# Editing a minibinder against a ribbon-helix-helix domain-containing protein

The target is a ribbon-helix-helix domain-containing protein.

Target sequence: MNEEKKEWSVKISLFYREYQELKDIAYELDISVKKLVNKSIKYALKDYKENKSIKRSDKILFLEDDKLKVYSFKIKEKHYEKLKKISDKVDMNVKELVRCILSQYPSFVQQSEERLLEDIWRI

Starting binder sequence: VRERLIEVYEKIMDFIDKHGSSRLYREARERINELYDKYINNDDEEAIEKAVEAFIEIYEELEELQ

Here is the predicted structure of the unmutated complex.
């Protein structure tokens, strides 16, 4: 088997609108969906380290006419290992953690980068 | 003081070039070049020092977000 495990493929069930929002944010930041997912996980892991919690959207909002589909994402091994340790401590598997993270953290990534751009333009 | 501005500018641009083409880094490069052109020939050394401090702060924020 391969000795260098840089990334893990994780399959996540998302509503189409959730996936579309992820693509829209990635497009606005001009990064790949893969990069946005990994940055979102990085932000969530930082929150967990500092606060022992991961924020999630008040999700209920989903869309009545939307259906779940399975999407595959490649996650850096170092992030996957940290998620796995968290999943062992909470009653959630890695797939559930990632879905929770993707409900909120892509917008936090976008907000952080836009705020830095605003600061740069202020001189 | 002018040498310090050149040094910090080159550091930021090397960092941005390594991290590629995202919107954040493209717009940061554009703004940093604009500010550099504005201050590199400024006669006011205090203004140049403020520009150096601003560039250092920008570099640190970019580094944190990578």
């Amino acid at each position: 088997m391969n000795e260098e495990k840089k990334e893990w493929s994780v399959k996540i069930s998302l509503f189409y609108r959730e996936y579309q929002e992820l693509k829209d944010i990635a497009y606005e930041l001009d990064i790949s969906v893969k990069k946005l997912v990994n940055k979102s996980i990085k932000y969530a892991l930082k929150d967990y380290k500092e606060n022992k919690s991961i924020k999630r959207s008040d999700k209920i909002l989903f869309l009545e006419d939307d259906k779940l589909k399975v999407y595959s994402f490649k996650i850096k091994e170092k992030h996957y290992e940290k998620l796995k340790k968290i999943s062992d401590k909470v009653d959630m598997n890695v797939k559930e953690l990632v879905r929770c993270i993707l409900s909120q953290y892509p917008s936090f990534v976008q907000q952080s980068e836009e705020r830095l751009l605003e600061d740069i333009w202020r001189i | 003081v002018r040498e310090r501005l050149i040094e910090v500018y080159e550091k930021i641009m090397d960092f941005i070039d390594k991290h590629g083409s995202s919107r954040l880094y493209r717009e940061a490069r554009e703004r940093i070049n604009e500010l550099y052109d504005k201050y590199i020939n400024n006669d006011d050394e205090e203004a140049i020092e403020k520009a150096v401090e601003a560039f250092i702060e920008i570099y640190e924020e970019l580094e944190e977000l990578q």

Every structure and binding effect described here is computed rather than measured.

## Step 1: A28S

A28, in the binder's second helix, only grazes target L117 and I120. The A28S variant is predicted to bind far more strongly than the starting design and becomes the template, the design on which further edits are made.

S28 makes the same faint contacts, but binder R23 gains a salt bridge to target E114 and packing against L117. The serine may act indirectly, by adjusting how the helix sits.

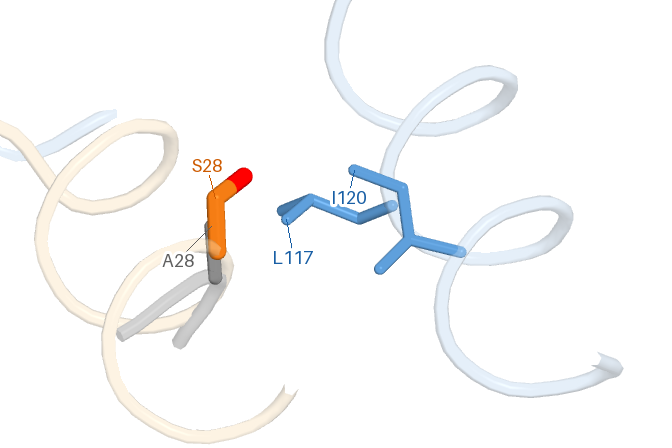
A28S beside target L117 and I120, with the old side chain in gray, the new one in orange and target residues in blue. Here and below, any dashes link polar atoms that lie close in one sampled model; the description keeps to bonds found in a majority of the models.

## Step 2: R26K, R31K and L62F

In helix 2, R26 forms a salt bridge with target D30, while R31 lies against target I120 and W121 and hydrogen-bonds to the backbone of I120, W121 and I123. L62, in helix 3, contacts target L116. Under these edits, predicted affinity falls sharply, and the template is kept.

K26 retains its salt bridge and F62 adds contact with target I120, but K31 loses the hydrogen bonds, and binder R23 lets go of target E114 and L117. Lysine lacks arginine's broad array of hydrogen-bond donors, a plausible cause that this combination cannot isolate.

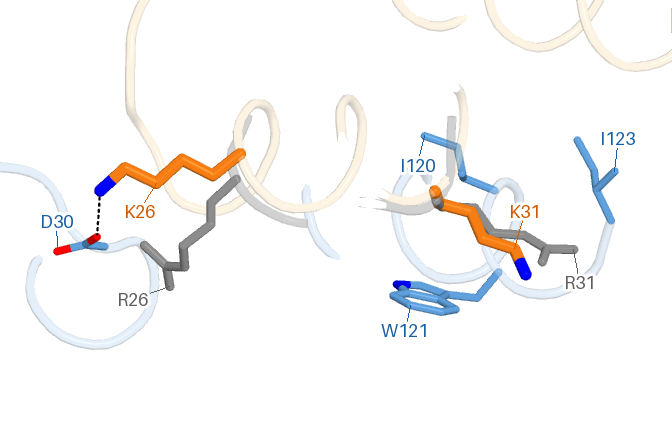
R31K and R26K with target D30, I120, W121 and I123.

## Step 3: R23E

R23, early in helix 2, makes a main-chain hydrogen bond with target L29, rests against L29 and L117, and pairs with E114. With R23E, the binder is expected to bind much less tightly, so the edit is dropped.

The variant cannot be placed reliably on the target. Reversing the charge probably turns attraction to target E114 into repulsion.

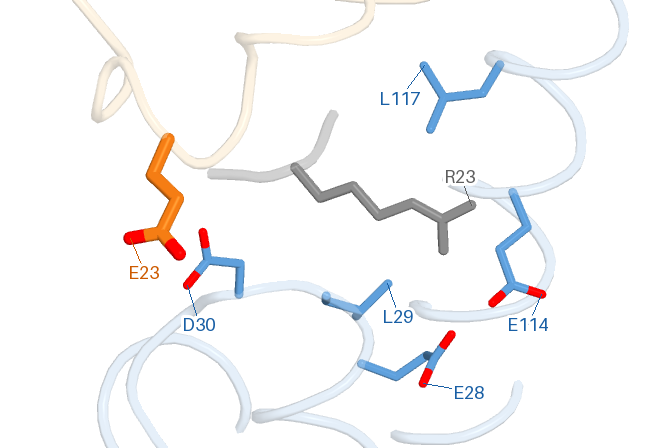
R23E laid onto the earlier design's pose, near target L29, D30, E114 and L117.

## Step 4: E34Q and E61G

E34, in helix 2, brushes target W121. E61, in helix 3, leans on target L116, close to the similarly charged D119. Predicted affinity for this variant goes up, and both edits enter the template.

Q34 now packs against target W121, while G61 scarcely reaches L116. Better packing or relief of charge repulsion could account for the gain.

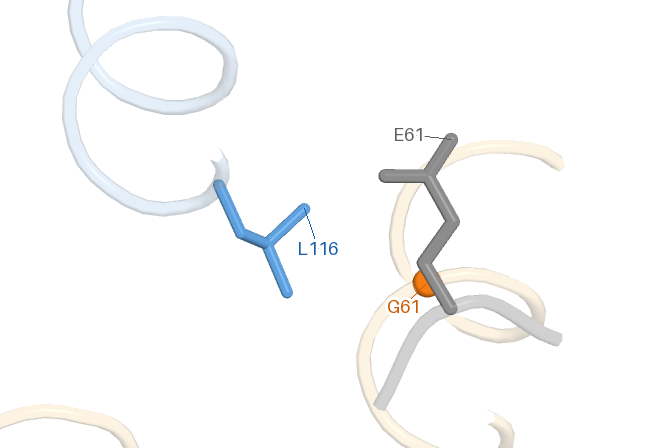
E61G beside target L116.

## Step 5: S21A and E27P

S21, in a binder loop, skims target D30. E27, in helix 2, contacts target L117 and W121 and hydrogen-bonds to the latter. These edits leave a far weaker predicted binder and are discarded.

No dependable model of the complex emerges. Proline lacks the amide hydrogen that a helix uses and may distort helix 2, though S21A could also contribute.

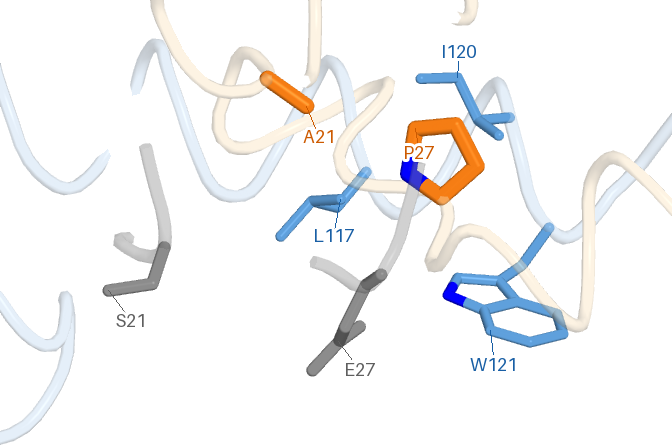
E27P and S21A laid onto the earlier design's pose, with target L117, I120 and W121.

## Step 6: G61M and L65T

In helix 3, G61 hardly meets target L116, while L65 nestles against S112, E113 and L116 and hydrogen-bonds through its backbone to target K39. The variant's complex is predicted to be less tight, so the template stands.

M61 reaches target L116, D119 and I120, but T65 keeps only glancing contacts. Despite some added packing along helix 3, binder R31, Q34 and L35 each lose an interaction. Bulk at 61 may displace helix 2, and threonine may be too short to replace leucine.

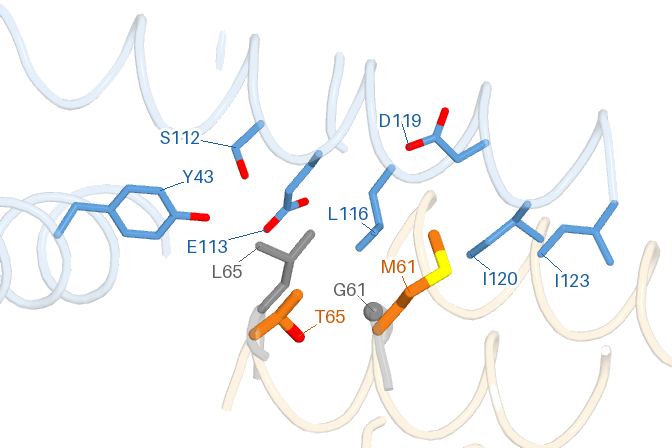
L65T and G61M with target S112, E113, L116, D119 and I120.

## Step 7: E57M

E57, in helix 3, has no lasting contact with the target. Computed binding of the E57M variant is on par with that of the template, which is retained.

M57 does not engage the target either, which likely explains the neutral result.

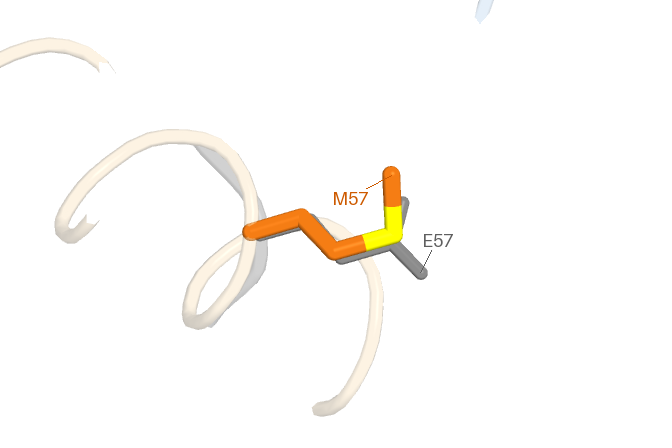
E57M, with no target residue near enough to be drawn.

## Step 8: S22H, E27Q and L35R

Binder loop residue S22 lightly touches target L29, D30 and I31. In helix 2, E27 engages target L117 and W121, and L35 sits against I123. Under these edits, modelled affinity drops steeply, and none is kept.

The binding geometry is uncertain, so contacts cannot identify the cause. One possibility is that charged R35 suits the nonpolar side chain of target I123 poorly.

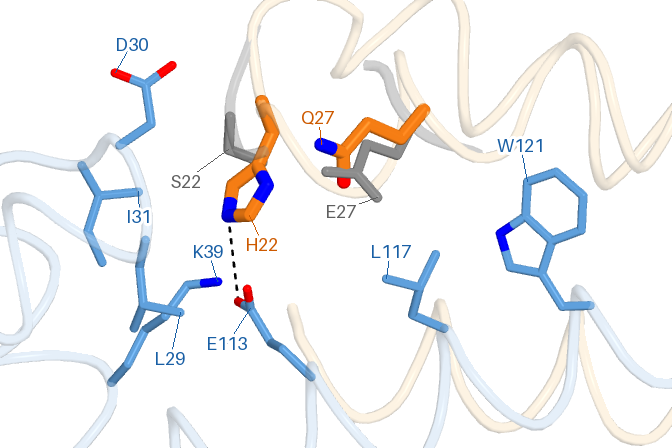
S22H and E27Q with target L29, D30, I31, L117 and W121.

## Step 9: I58Y and L65N

In helix 3, I58 packs against target I120 and I123, and L65 against S112, E113 and L116. With these edits, the binder is expected to bind less tightly, and the template is unchanged.

Y58 trades target I123 for L116. N65 adds hydrogen bonds to target K39, Y43 and S112 but stops packing against S112 and E113. Polar groups must shed water to form such bonds, so these may not repay the lost packing.

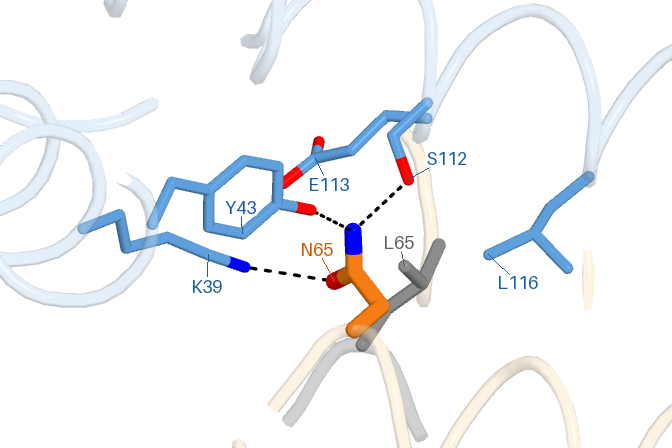
L65N among target K39, Y43, S112, E113 and L116.

## Step 10: G61I

Binder G61 has only marginal contact with target L116. Predicted affinity for the G61I variant goes down markedly, so glycine stays.

I61 packs against target L116 and I120, but helix 2 suffers: binder L24 loses target E113, R31 its hydrogen bond to I120, and Q34 its packing against W121. As in step 6, a bulky side chain here seems to gain local contact at the expense of the wider fit.

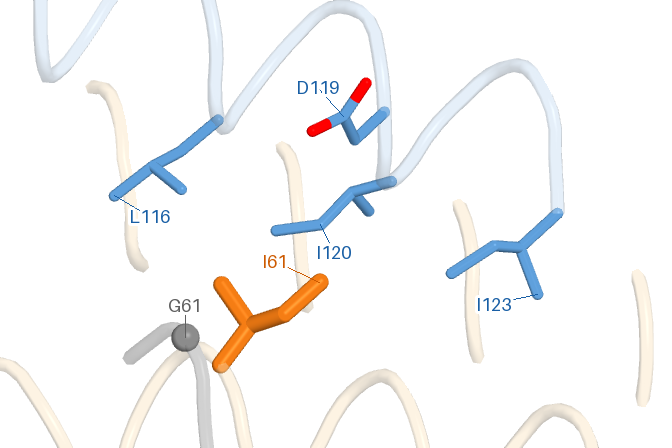
G61I with target L116, D119, I120 and I123.

## Step 11: L24F and R26G

In helix 2, L24 fits against target E113, L116 and L117, and R26 pairs with target D30. The edits leave a much weaker binder in the prediction and are set aside.

The complex cannot be modelled with confidence. Glycine cannot form the salt bridge, and phenylalanine may crowd the leucine's site.

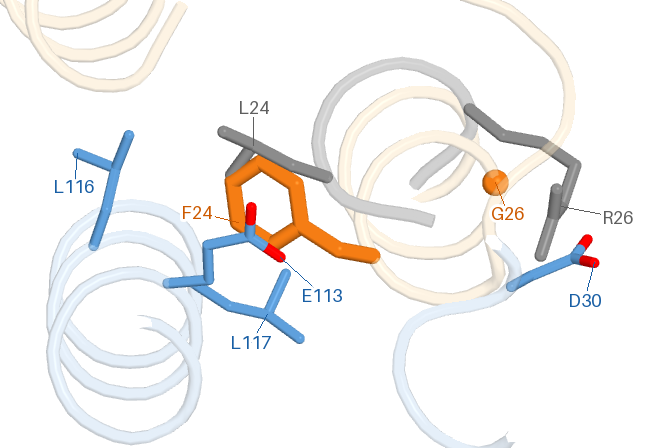
L24F and R26G with target D30, E113, L116 and L117.

## Step 12: S28V and L65M

Binder S28 grazes target L117 and I120, while L65 contacts target K39, S112, E113 and L116. The variant's complex is computed to be far less tight than the template's, so neither edit advances.

V28 presses on target I120, and M65 keeps the packing but not the backbone bond to K39. The salt bridge from binder R23 to target E114, which arrived with serine, disappears. This suggests that S28 supports it, although L65M may share responsibility.

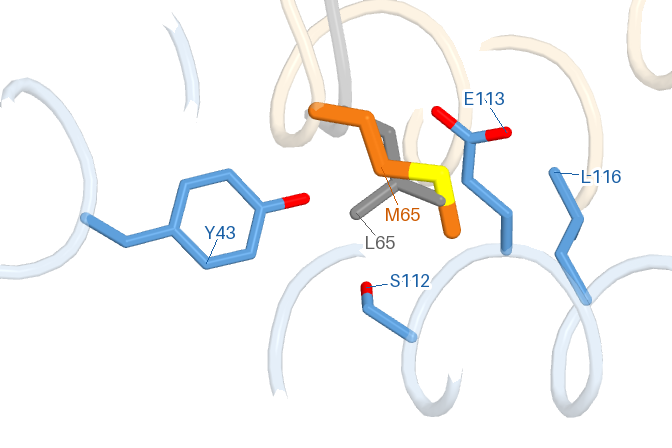
L65M with target Y43, S112, E113 and L116.

## Step 13: L24N, E30I and Q34W

Along helix 2, L24 touches target E113, L116 and L117, while E30 and Q34 both lie against target W121. This variant's predicted binding is far weaker than that of the template, which remains in place.

Without a trustworthy structure, the reason is tentative. Asparagine may match the target's leucines poorly, or the other edits may crowd target W121.

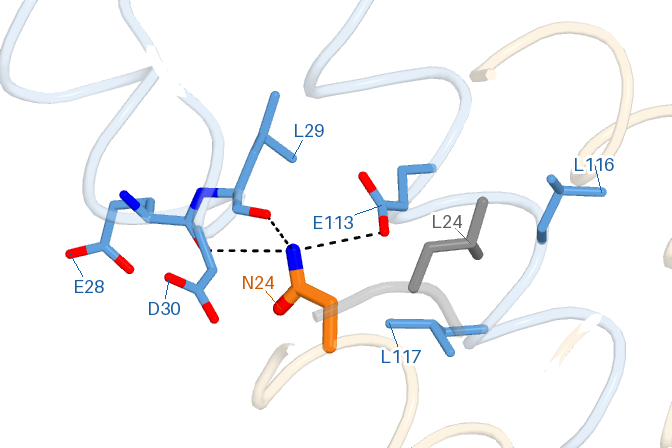
L24N near target L29, E113, L116 and L117.

## Step 14: L24Y and L65F

Binder L24 and L65 both contact target E113 and L116, from helices 2 and 3 respectively. Under these edits, expected affinity declines greatly, and both leucines are kept.

The variant has no reliable placement. Aromatic rings may be too large for one or both sites.

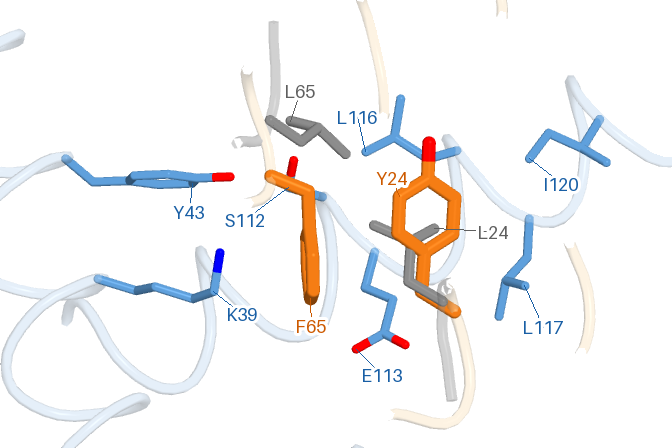
L65F and L24Y with target K39, S112, E113, L116 and L117.

## Step 15: K11D, A51I and V52A

K11 lies in binder helix 1, and A51 and V52 in helix 3; none touches the target consistently. With these edits, the binder is expected to bind more tightly, and all three join the template.

I51 just reaches target I123, while D11 and A52 stay out of the interface. So little new contact does not explain the gain.

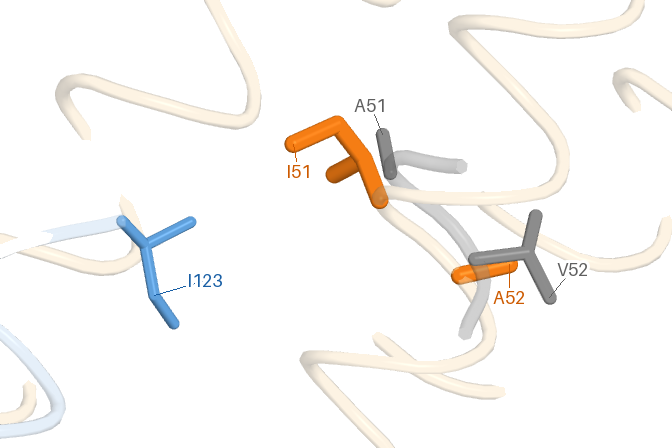
A51I and V52A with target I123.

## Step 16: E45P, E49L and K50F

These helix 3 residues make no persistent contact with the target. Predicted affinity for the variant stays about the same, and the edits are not adopted.

The replacements also remain clear of the target. Proline is perhaps tolerated because it falls near the start of the helix.

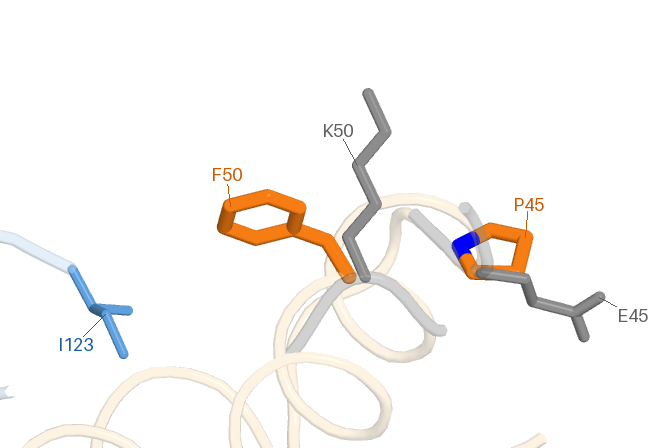
K50F and E45P with target I123.

## Step 17: S22N and E64S

Binder loop residue S22 brushes target L29, D30 and I31, and E64, in helix 3, forms a salt bridge with target K46. The edits leave a weaker predicted binder, so the template holds.

N22 settles against target I31, but S64 loses the salt bridge, and binder E27 loses its hydrogen bond to target W121. These polar losses probably outweigh the added packing.

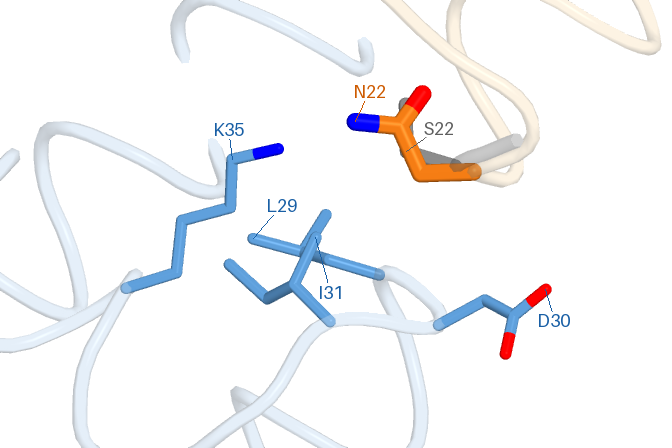
S22N beside target L29, D30, I31 and K35.

## Step 18: L24P and R31A

In helix 2, L24 now contacts target E113 and L117, and R31 grips target I120, W121 and I123. The variant's complex is predicted to be much less tight than the template's, and the edits are rejected.

No convincing arrangement is found. Alanine cannot supply arginine's side-chain hydrogen bonds, and proline likely sacrifices leucine's packing.

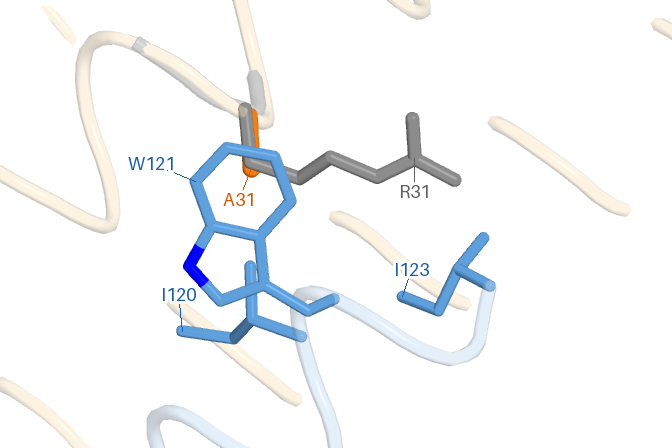
R31A laid onto the earlier design's pose, with target I120, W121 and I123.

## The final design: K11D, A28S, E34Q, A51I, V52A and E61G

The best design is the template from step 15, which is predicted to bind far more tightly than the starting binder.

Final sequence: VRERLIEVYEDIMDFIDKHGSSRLYRESRERINQLYDKYINNDDEEAIEKIAEAFIEIYEGLEELQ

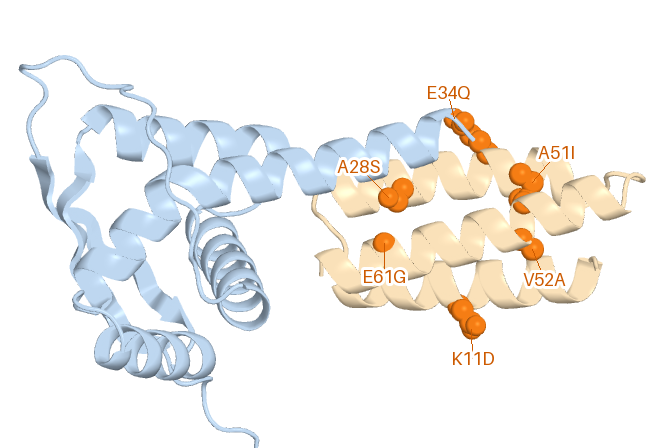
The whole final complex, with the target in pale blue, the binder in pale orange and side chains that differ from the start as orange spheres.

The predictions favor a binder that covers target L116, L117, I120 and I123 with aliphatic side chains, here L24, L35, A54, I58, L62 and L65. Around target W121, they favor the binder's E27, E30 and Q34, together with an arginine at 31 that hydrogen-bonds to the target's C-terminal backbone. Complementary charges complete the interface: binder R23 with target E114, R26 with target D30, and E64 with target K46.

The predictions also favor small residues at binder positions 28 and 61, namely serine and glycine. The clearest things to avoid are a negative charge at 23 and a bulky side chain at 61. Combined edits also caution against replacing L24, E27, R31 or L65, though they do not isolate each cost. An added contact appears worthwhile only when it leaves the interactions of helix 2 intact.